Biochemist: The target is a LytTR family transcriptional regulator: MKVDIRIDPACGEPAVTITAPALTDEIKALAARLEGGAALVGWDGARAVPLEEADILRCYGEEKGVRVQTPGGVYDLKERLYELEARLDRHAFARISHSEIVNLRKITALDLSLTGTIRITLAGGTVCYASRRYVKKIKEALGL

The starting nanobody, numbered sequentially, is: EVQLVESGGGLVQAGGSLRLSCVASGITGDLENYAWYRQPPGNERDWVATIFGILKVYADSVKGRFTVSRDNAKNTLYLQMNSLEPEDTATYYCWDKERNIWGQGTLVTVSS

Modelled complex:
């Protein structure tokens, strides 16, 4: 394993990026030791990026799989949405449609005036809509 | 064990103001997901306001008049109530949503 350390005085917080040809059990274990627990890993092509749950804005499904949006970028995930729903903190994350999970702690605004949906604005300005089937669950999660 | 104690209720004239407090004992960390509810005499408990992370949401009937806030250093949630109306008369409850814990309530009476 090759290690390259770069010191950047403009860097706000230290970060670790693991670049590997595949997500092996060895890479998963390394990420877990760095975080003190099992890590969620995002993929930028072949590059593995350990993810902090607190930084996640949302996870969503597209034609080619599941993606995660963070302030640092959008990455591919290997997990399916139902696996993420079971794994992520249920007090902080909620499914808002069959294809999308949001971080409730990153919500900056809600529009509750719409019939059959909730318009959700996340930190950074991303707008999402809860589908009709999930409106009640989102309200319950937010204590509404 | 977590306990919530509301205070600051009382009798106030219409047009007046009150600030309610909810002290959360036994909490470690920040007050993340809390709500104010109220129960008018002889009626069901109604949602008033929620604070969740940085999000603040209000019922339409109080929007522009009430403000929710918190002081994590004091483990205290606040409800500032301005321009009070007789219809605001109720027992006000603080709710810790994550733990499903309610306070005992504080009575607000608004006279005309």
């Amino acid at each position: 394993m090759k290690v390259d350390i770069r010191i950047d005085p403009a860097c706000g917080e230290p970060a670790v990026t693991i670049t590997a040809p595949a997500l092996t059990d060895e890479i998963k274990a390394l990420a877990a030791r760095l975080e003190g627990g099992a890590a969620l890993v995002g993929w930028d092509g072949a590059r593995a990026v350990p993810l902090e749950e607190a930084d996640i804005l949302r996870c969503y499904g597209e034609e080619k799989g599941v993606r995660v949006q963070t302030p640092g970028g959008v990455y591919d995930l290997k997990e399916r949405l139902y696996e993420l729903e079971a794994r992520l903190d249920r007090h902080a994350f909620a499914r808002i449609s069959h294809s999308e999970i949001v971080n409730l702690r990153k919500i900056t605004a809600l529009d509750l005036s719409l019939t059959g949906t909730i318009r959700i604005t996340l930190a950074g300005g991303t707008v999402c809509y809860a589908s009709r089937r999930y409106v009640k669950k989102i309200k319950e999660a937010l204590g509404l | 064990e977590v306990q919530l104690v509301e205070s600051g209720g009382g009798l106030v004239q219409a047009g007046g103001s009150l600030r309610l407090s909810c002290v959360a004992s036994g909490i470690t960390g920040d007050l993340e997901n809390y709500a104010w509810y109220r129960q008018p005499p002889g009626n069901e408990r109604d949602w008033v306001a929620t604070i969740f992370g940085i999000l603040k949401v209000y019922a339409d009937s109080v929007k522009g008049r009430f403000t929710v806030s918190r002081d994590n250093a004091k483990n205290t949630l606040y409800l500032q109530m301005n321009s009070l109306e007789p219809e605001d008369t109720a027992t006000y409850y603080c709710w810790d949503k994550e733990r499903n814990i309610w306070g005992q309530g504080t009575l607000v009476t608004v006279s005309s």

Structural biologist: Every structure and binding outcome here comes from prediction, and none from measurement.

Biochemist: What does T50V/F52I/I54P do to the nanobody's CDR2?

Structural biologist: T50 hydrogen-bonds to the target's G143 backbone and contacts L144, F52 rests against target L104, R105 and L142, and I54 grazes target I107 and T108. The variant ranks worse. No reliable pose emerges, so the cause is unclear.

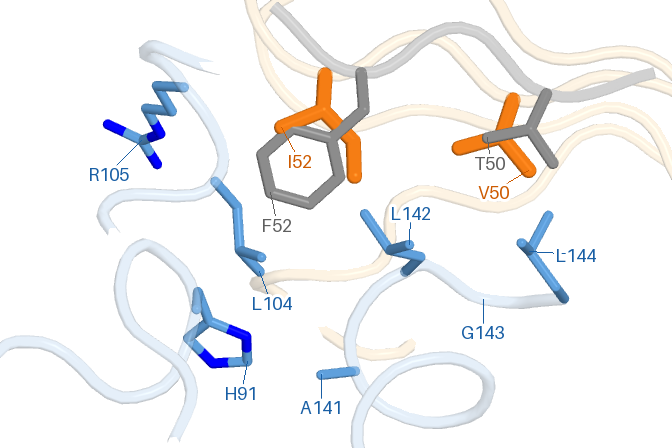
T50V and F52I near target L104, R105 and L142 to L144, with old side chains gray, new ones orange and target residues blue. The close-ups each come from a single predicted structure, whose polar contacts are dashed; the text goes by what most predictions agree on, which may be fewer bonds.

Biochemist: And N33F/I54E?

Structural biologist: N33, in CDR1, hydrogen-bonds to the target's A141 backbone, while I54 is peripheral. This pair ranks lower, without a dependable pose, and the starting design remains the baseline.

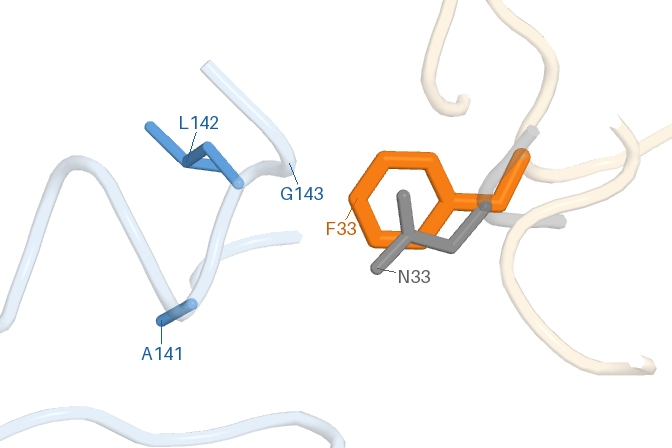
N33F beside target A141, L142 and G143.

Biochemist: What about G53V/I54E?

Structural biologist: G53 has no steady contact, and I54 only skims the target. The predicted effect is positive, making this the baseline. V53 lies against target R105 and E54 brushes T108, though framework Y37 loses its hydrogen bond to target G143. Valine may supply packing that glycine cannot.

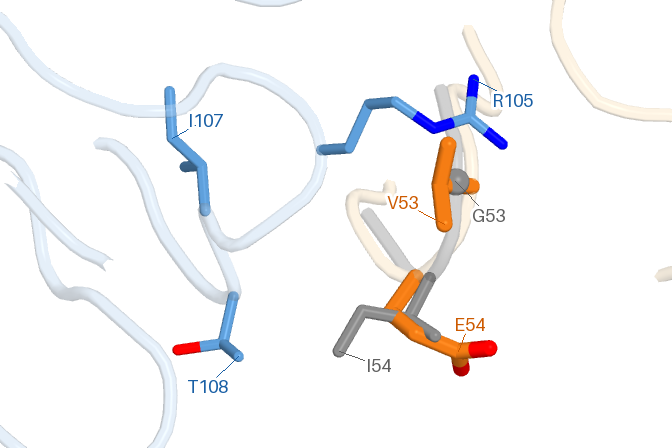
G53V and I54E near target R105, I107 and T108.

Biochemist: How does N33F/V53I fare?

Structural biologist: N33 now only brushes target L142, while V53 contacts R105. The pair is predicted to bind better and is kept. F33 packs against target L142, I53 stays on R105, and Y37 regains its bond, although V57 leaves target L144. The ring plausibly buries more nonpolar surface, but round two suggests its value depends on its neighbors.

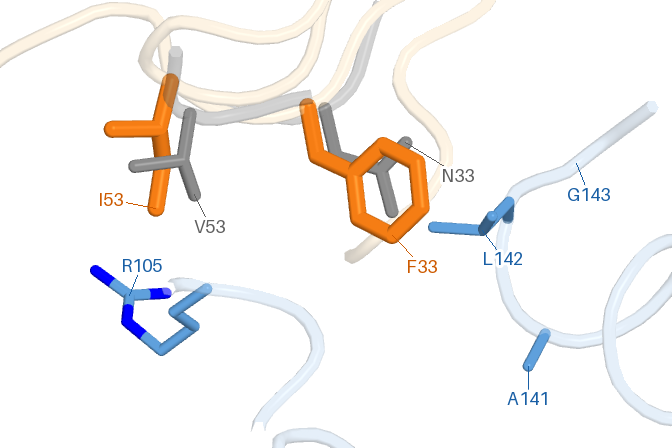
N33F and V53I with target R105, A141 and L142.

Biochemist: What happens with D30P/E98R?

Structural biologist: D30 makes no lasting contact, and E98, in CDR3, just reaches target R105. It ranks worse. P30 stays uninvolved, R98 sits near R105, and F33 shifts from target L142 to R105 as F52 loses that contact. Two positive charges with no compensating salt bridge may be costly.

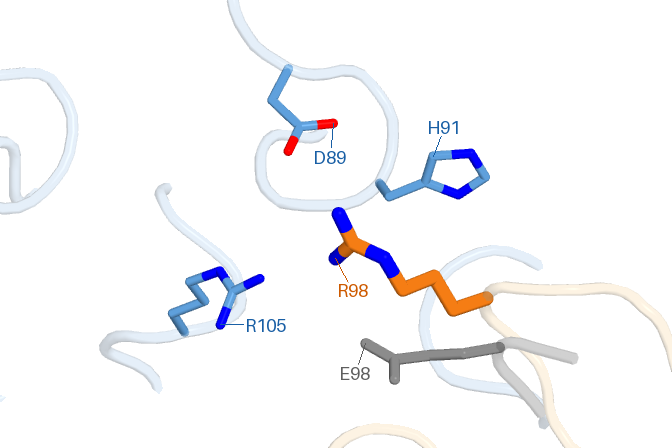
E98R near target D89, H91 and R105.

Biochemist: And E32S/T50V?

Structural biologist: E32 forms a salt bridge with target R105, and T50 bonds to the target's G143 backbone. The predicted effect is strongly negative. S32 hardly reaches R105, and V50 trades the hydrogen bond for packing against target L144. Losing the charge pair is a likely cost, though not an isolated one.

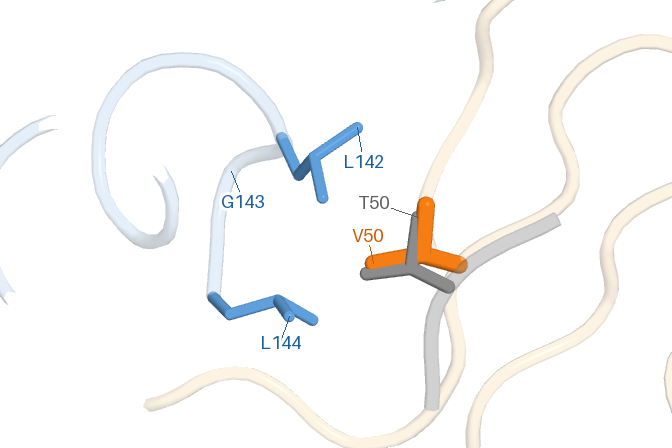
T50V beside target L142, G143 and L144.

Biochemist: Next comes F52L/I53V/E98R.

Structural biologist: F52 covers target L104, R105 and L142, I53 leans on R105, and E98 grazes it. This ranks higher and becomes the baseline. L52 retains only L104, V53 holds R105, and F33 moves onto target A92, L104 and R105. R98, still near R105, now forms a salt bridge with target D89 and contacts H91. The smaller leucine may make room for F33, while D89 may offset the repulsion.

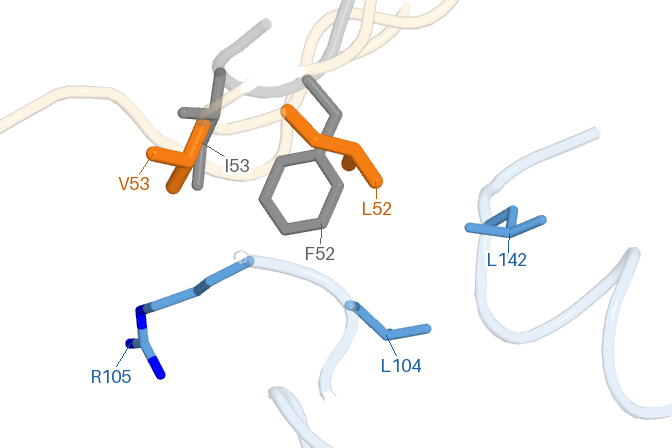
F52L and I53V against target L104, R105 and L142.

Biochemist: What about T50L/W95D?

Structural biologist: T50 bonds to the backbone of target L142 and G143, and W95, in CDR3, rests on G143. The variant ranks far lower. It has no trustworthy pose, but leucine cannot make those side-chain bonds, and aspartate puts charge where a broad ring lay.

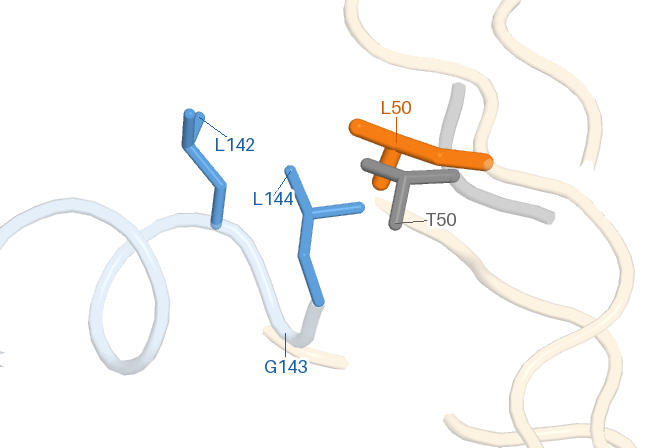
T50L near target L142, G143 and L144.

Biochemist: And F33S/L55R?

Structural biologist: F33 sits on target A92, L104 and R105, and L55, in CDR2, on target I107, A109 and L110. Binding is predicted to be much worse. The pose is uncertain, but both mutations put polar groups on largely hydrophobic patches, probably a poor match.

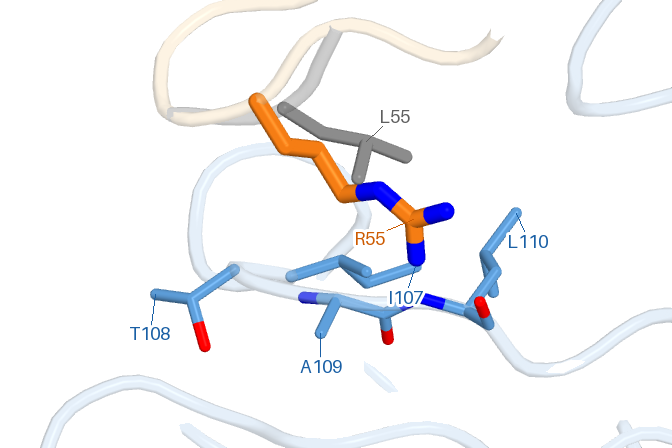
L55R, laid onto the earlier design's pose, with target I107, A109 and L110.

Biochemist: How does E32D/L55T/R98I do?

Structural biologist: E32 pairs with target R105, L55 covers the patch around target A109, and R98 pairs with target D89. It ranks far worse, with no convincing pose. Shortening the acid, shrinking the leucine and removing the positive charge could each contribute.

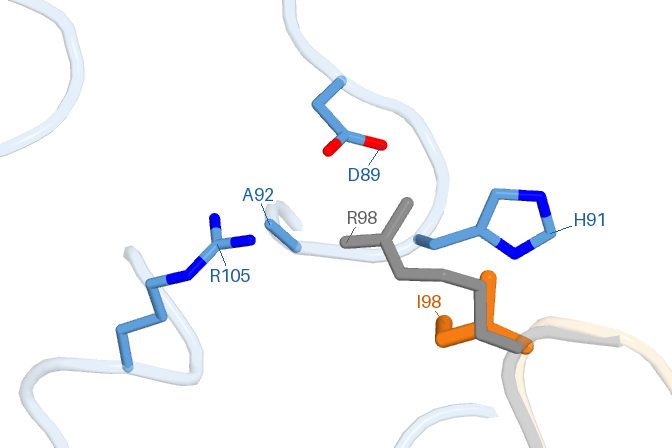
R98I, overlaid on the earlier design's pose, near target D89, H91 and R105.

Biochemist: What does T50V/E54N give?

Structural biologist: T50 bonds to the backbone of target L142 and G143, and E54 lies against target T108. It is predicted to bind better and is carried forward. V50 packs against target L144, and N54 hydrogen-bonds to the R105 backbone. T50V also appeared in two lower-ranked variants, so the gain may come from asparagine or the changed surroundings.

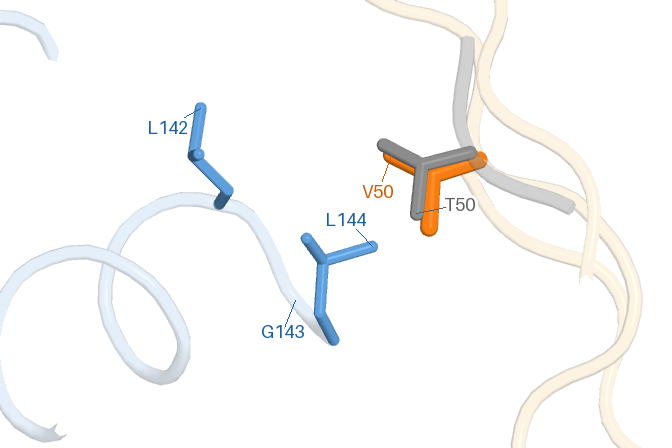
T50V with target L142, G143 and L144.

Biochemist: And V50Y/V53Q?

Structural biologist: These valines contact target L144 and R105, respectively. The predicted effect is large and negative. No pose is reliable, though both sites may be too tight for longer, more polar side chains.

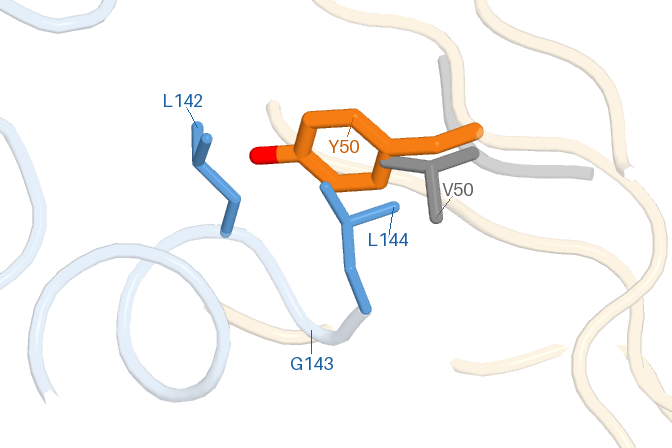
V50Y beside target L142, G143 and L144.

Biochemist: What about F33S/V57L?

Structural biologist: F33 spans target A92, L104 and R105, while V57 touches target L144. The pair ranks much lower. L57 reaches target L110 as well as L144, but S33 has no steady contact. Losing the ring probably outweighs any added packing.

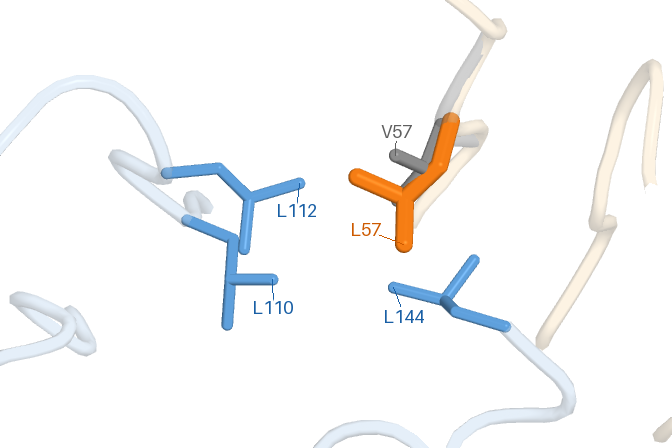
V57L near target L110, L112 and L144.

Biochemist: Then E32D/V50T/K97R?

Structural biologist: E32 pairs with target R105, and V50 touches target L144. K97, in CDR3, bonds to the target's A141 backbone and lies along A141 and L142. Despite the conservative chemistry, it ranks far worse and yields no dependable pose. Threonine served at 50 earlier, so altered reach or shape at 32 or 97 seems the likelier cause.

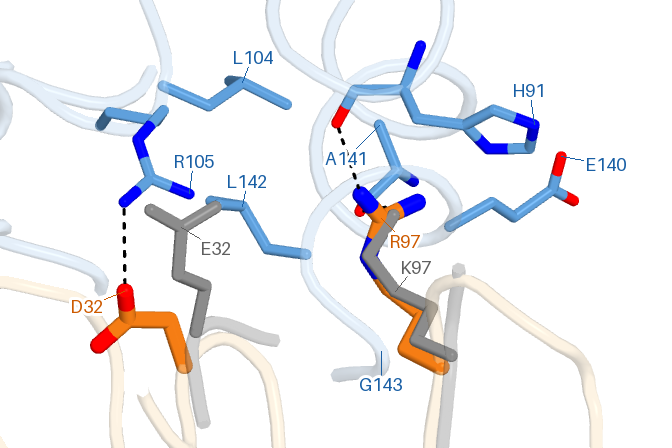
E32D and K97R with target R105, A141 and L142.

Biochemist: And V53F/N54Y/L55R?

Structural biologist: V53 and N54 engage target R105, and L55 covers target I107, A109 and L110. This is predicted to bind far worse. Without a credible pose, I can only suspect crowding by the rings or an unwelcome charge at 55.

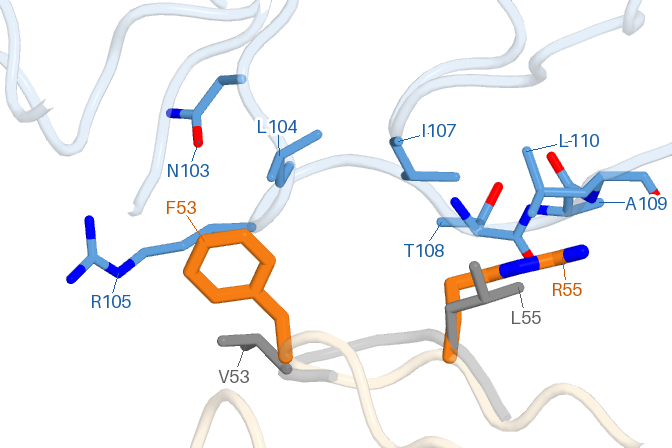
V53F and L55R, placed on the earlier design's pose, near target R105, I107, A109 and L110.

Biochemist: How about E32Y/K97I?

Structural biologist: E32 holds the salt bridge to target R105, and K97 the bond to target A141. The variant ranks much worse. Y32 merely brushes R105, I97 rests on target G143, and F33 loses target A92. Packing apparently cannot replace the two polar anchors.

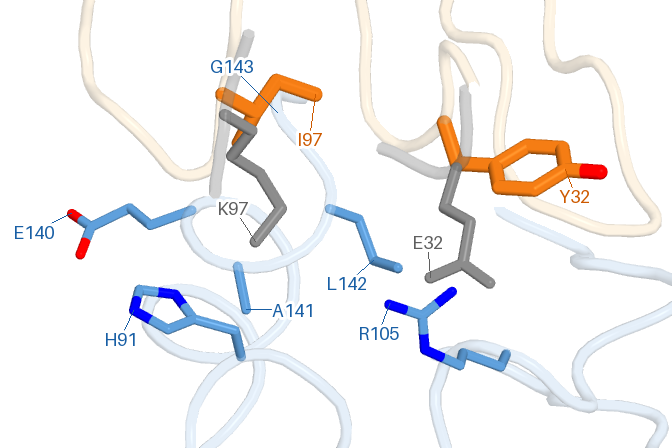
E32Y and K97I near target R105, A141 and G143.

Biochemist: What happens with V50S/V53Y?

Structural biologist: V50 leans on target L144, and V53 on target R105. The predicted effect is sharply negative. S50 and framework W47 gain bonds to the target's G143 backbone, but Y53 scarcely meets R105, and Y37 and N54 lose their hydrogen bonds. Compact, branched side chains seem to seat this loop better.

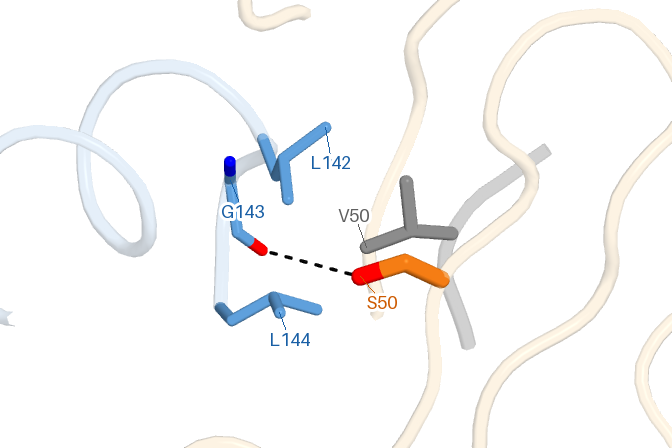
V50S with target L142, G143 and L144.

Biochemist: And F33H/L52R/N54E?

Structural biologist: F33 covers target A92, L104 and R105, L52 grazes L104 and L142, and N54 bonds to the R105 backbone. It ranks lower. H33 and R52 bond to the backbone of target L142 and H91, respectively, but R52 sits near the positive R105, E54 has no steady contact, and K97 loses its hold on target A141 and L142. The new bonds probably fail to repay those costs.

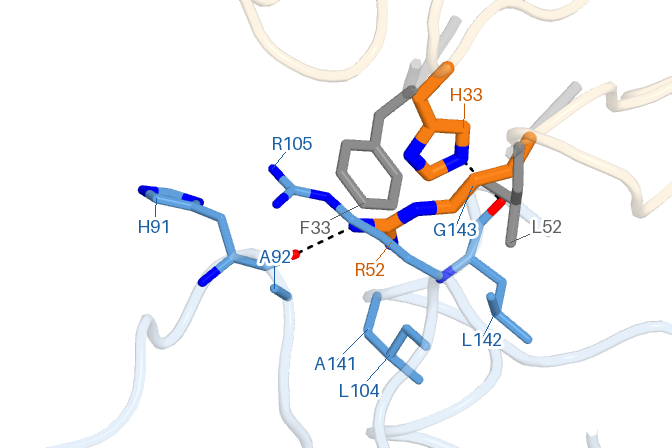
F33H and L52R among target H91, L104, R105 and L142.

Biochemist: Which design is best overall?

Structural biologist: The baseline from round eleven, carrying N33F/T50V/F52L/G53V/I54N/E98R. It ranks far better than the start, and its modelled interface is confident.

Its sequence is: EVQLVESGGGLVQAGGSLRLSCVASGITGDLEFYAWYRQPPGNERDWVAVILVNLKVYADSVKGRFTVSRDNAKNTLYLQMNSLEPEDTATYYCWDKRRNIWGQGTLVTVSS

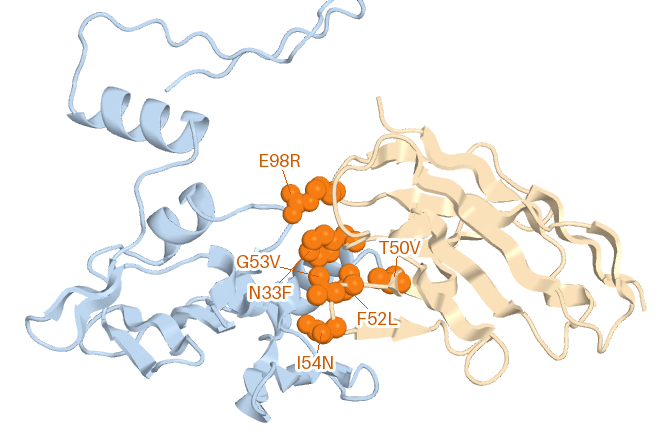
The final complex, with target pale blue, nanobody pale orange and side chains that differ from the start as orange spheres.

Biochemist: So what does this target want from a binder?

Structural biologist: The predictions favor surrounding target R105 with the nanobody's E32 for a salt bridge, F33 and a branched hydrophobic residue at 53 for packing, and N54 for a backbone bond. They favor leucine at 55 on the target's I107, A109 and L110 patch. At the target's C terminus, W47, V50 and V57 pack against L144, while Y37 and K97 bond to the backbone. Arginine suits position 98 when it can reach target D89.

Mutations always came in groups, so individual preferences remain inferences. The predictions disfavor shortening or neutralizing E32, replacing F33 or L55 with polar residues, changing K97, putting bulky groups at 50 or 53, and placing unpaired positive charge beside target R105.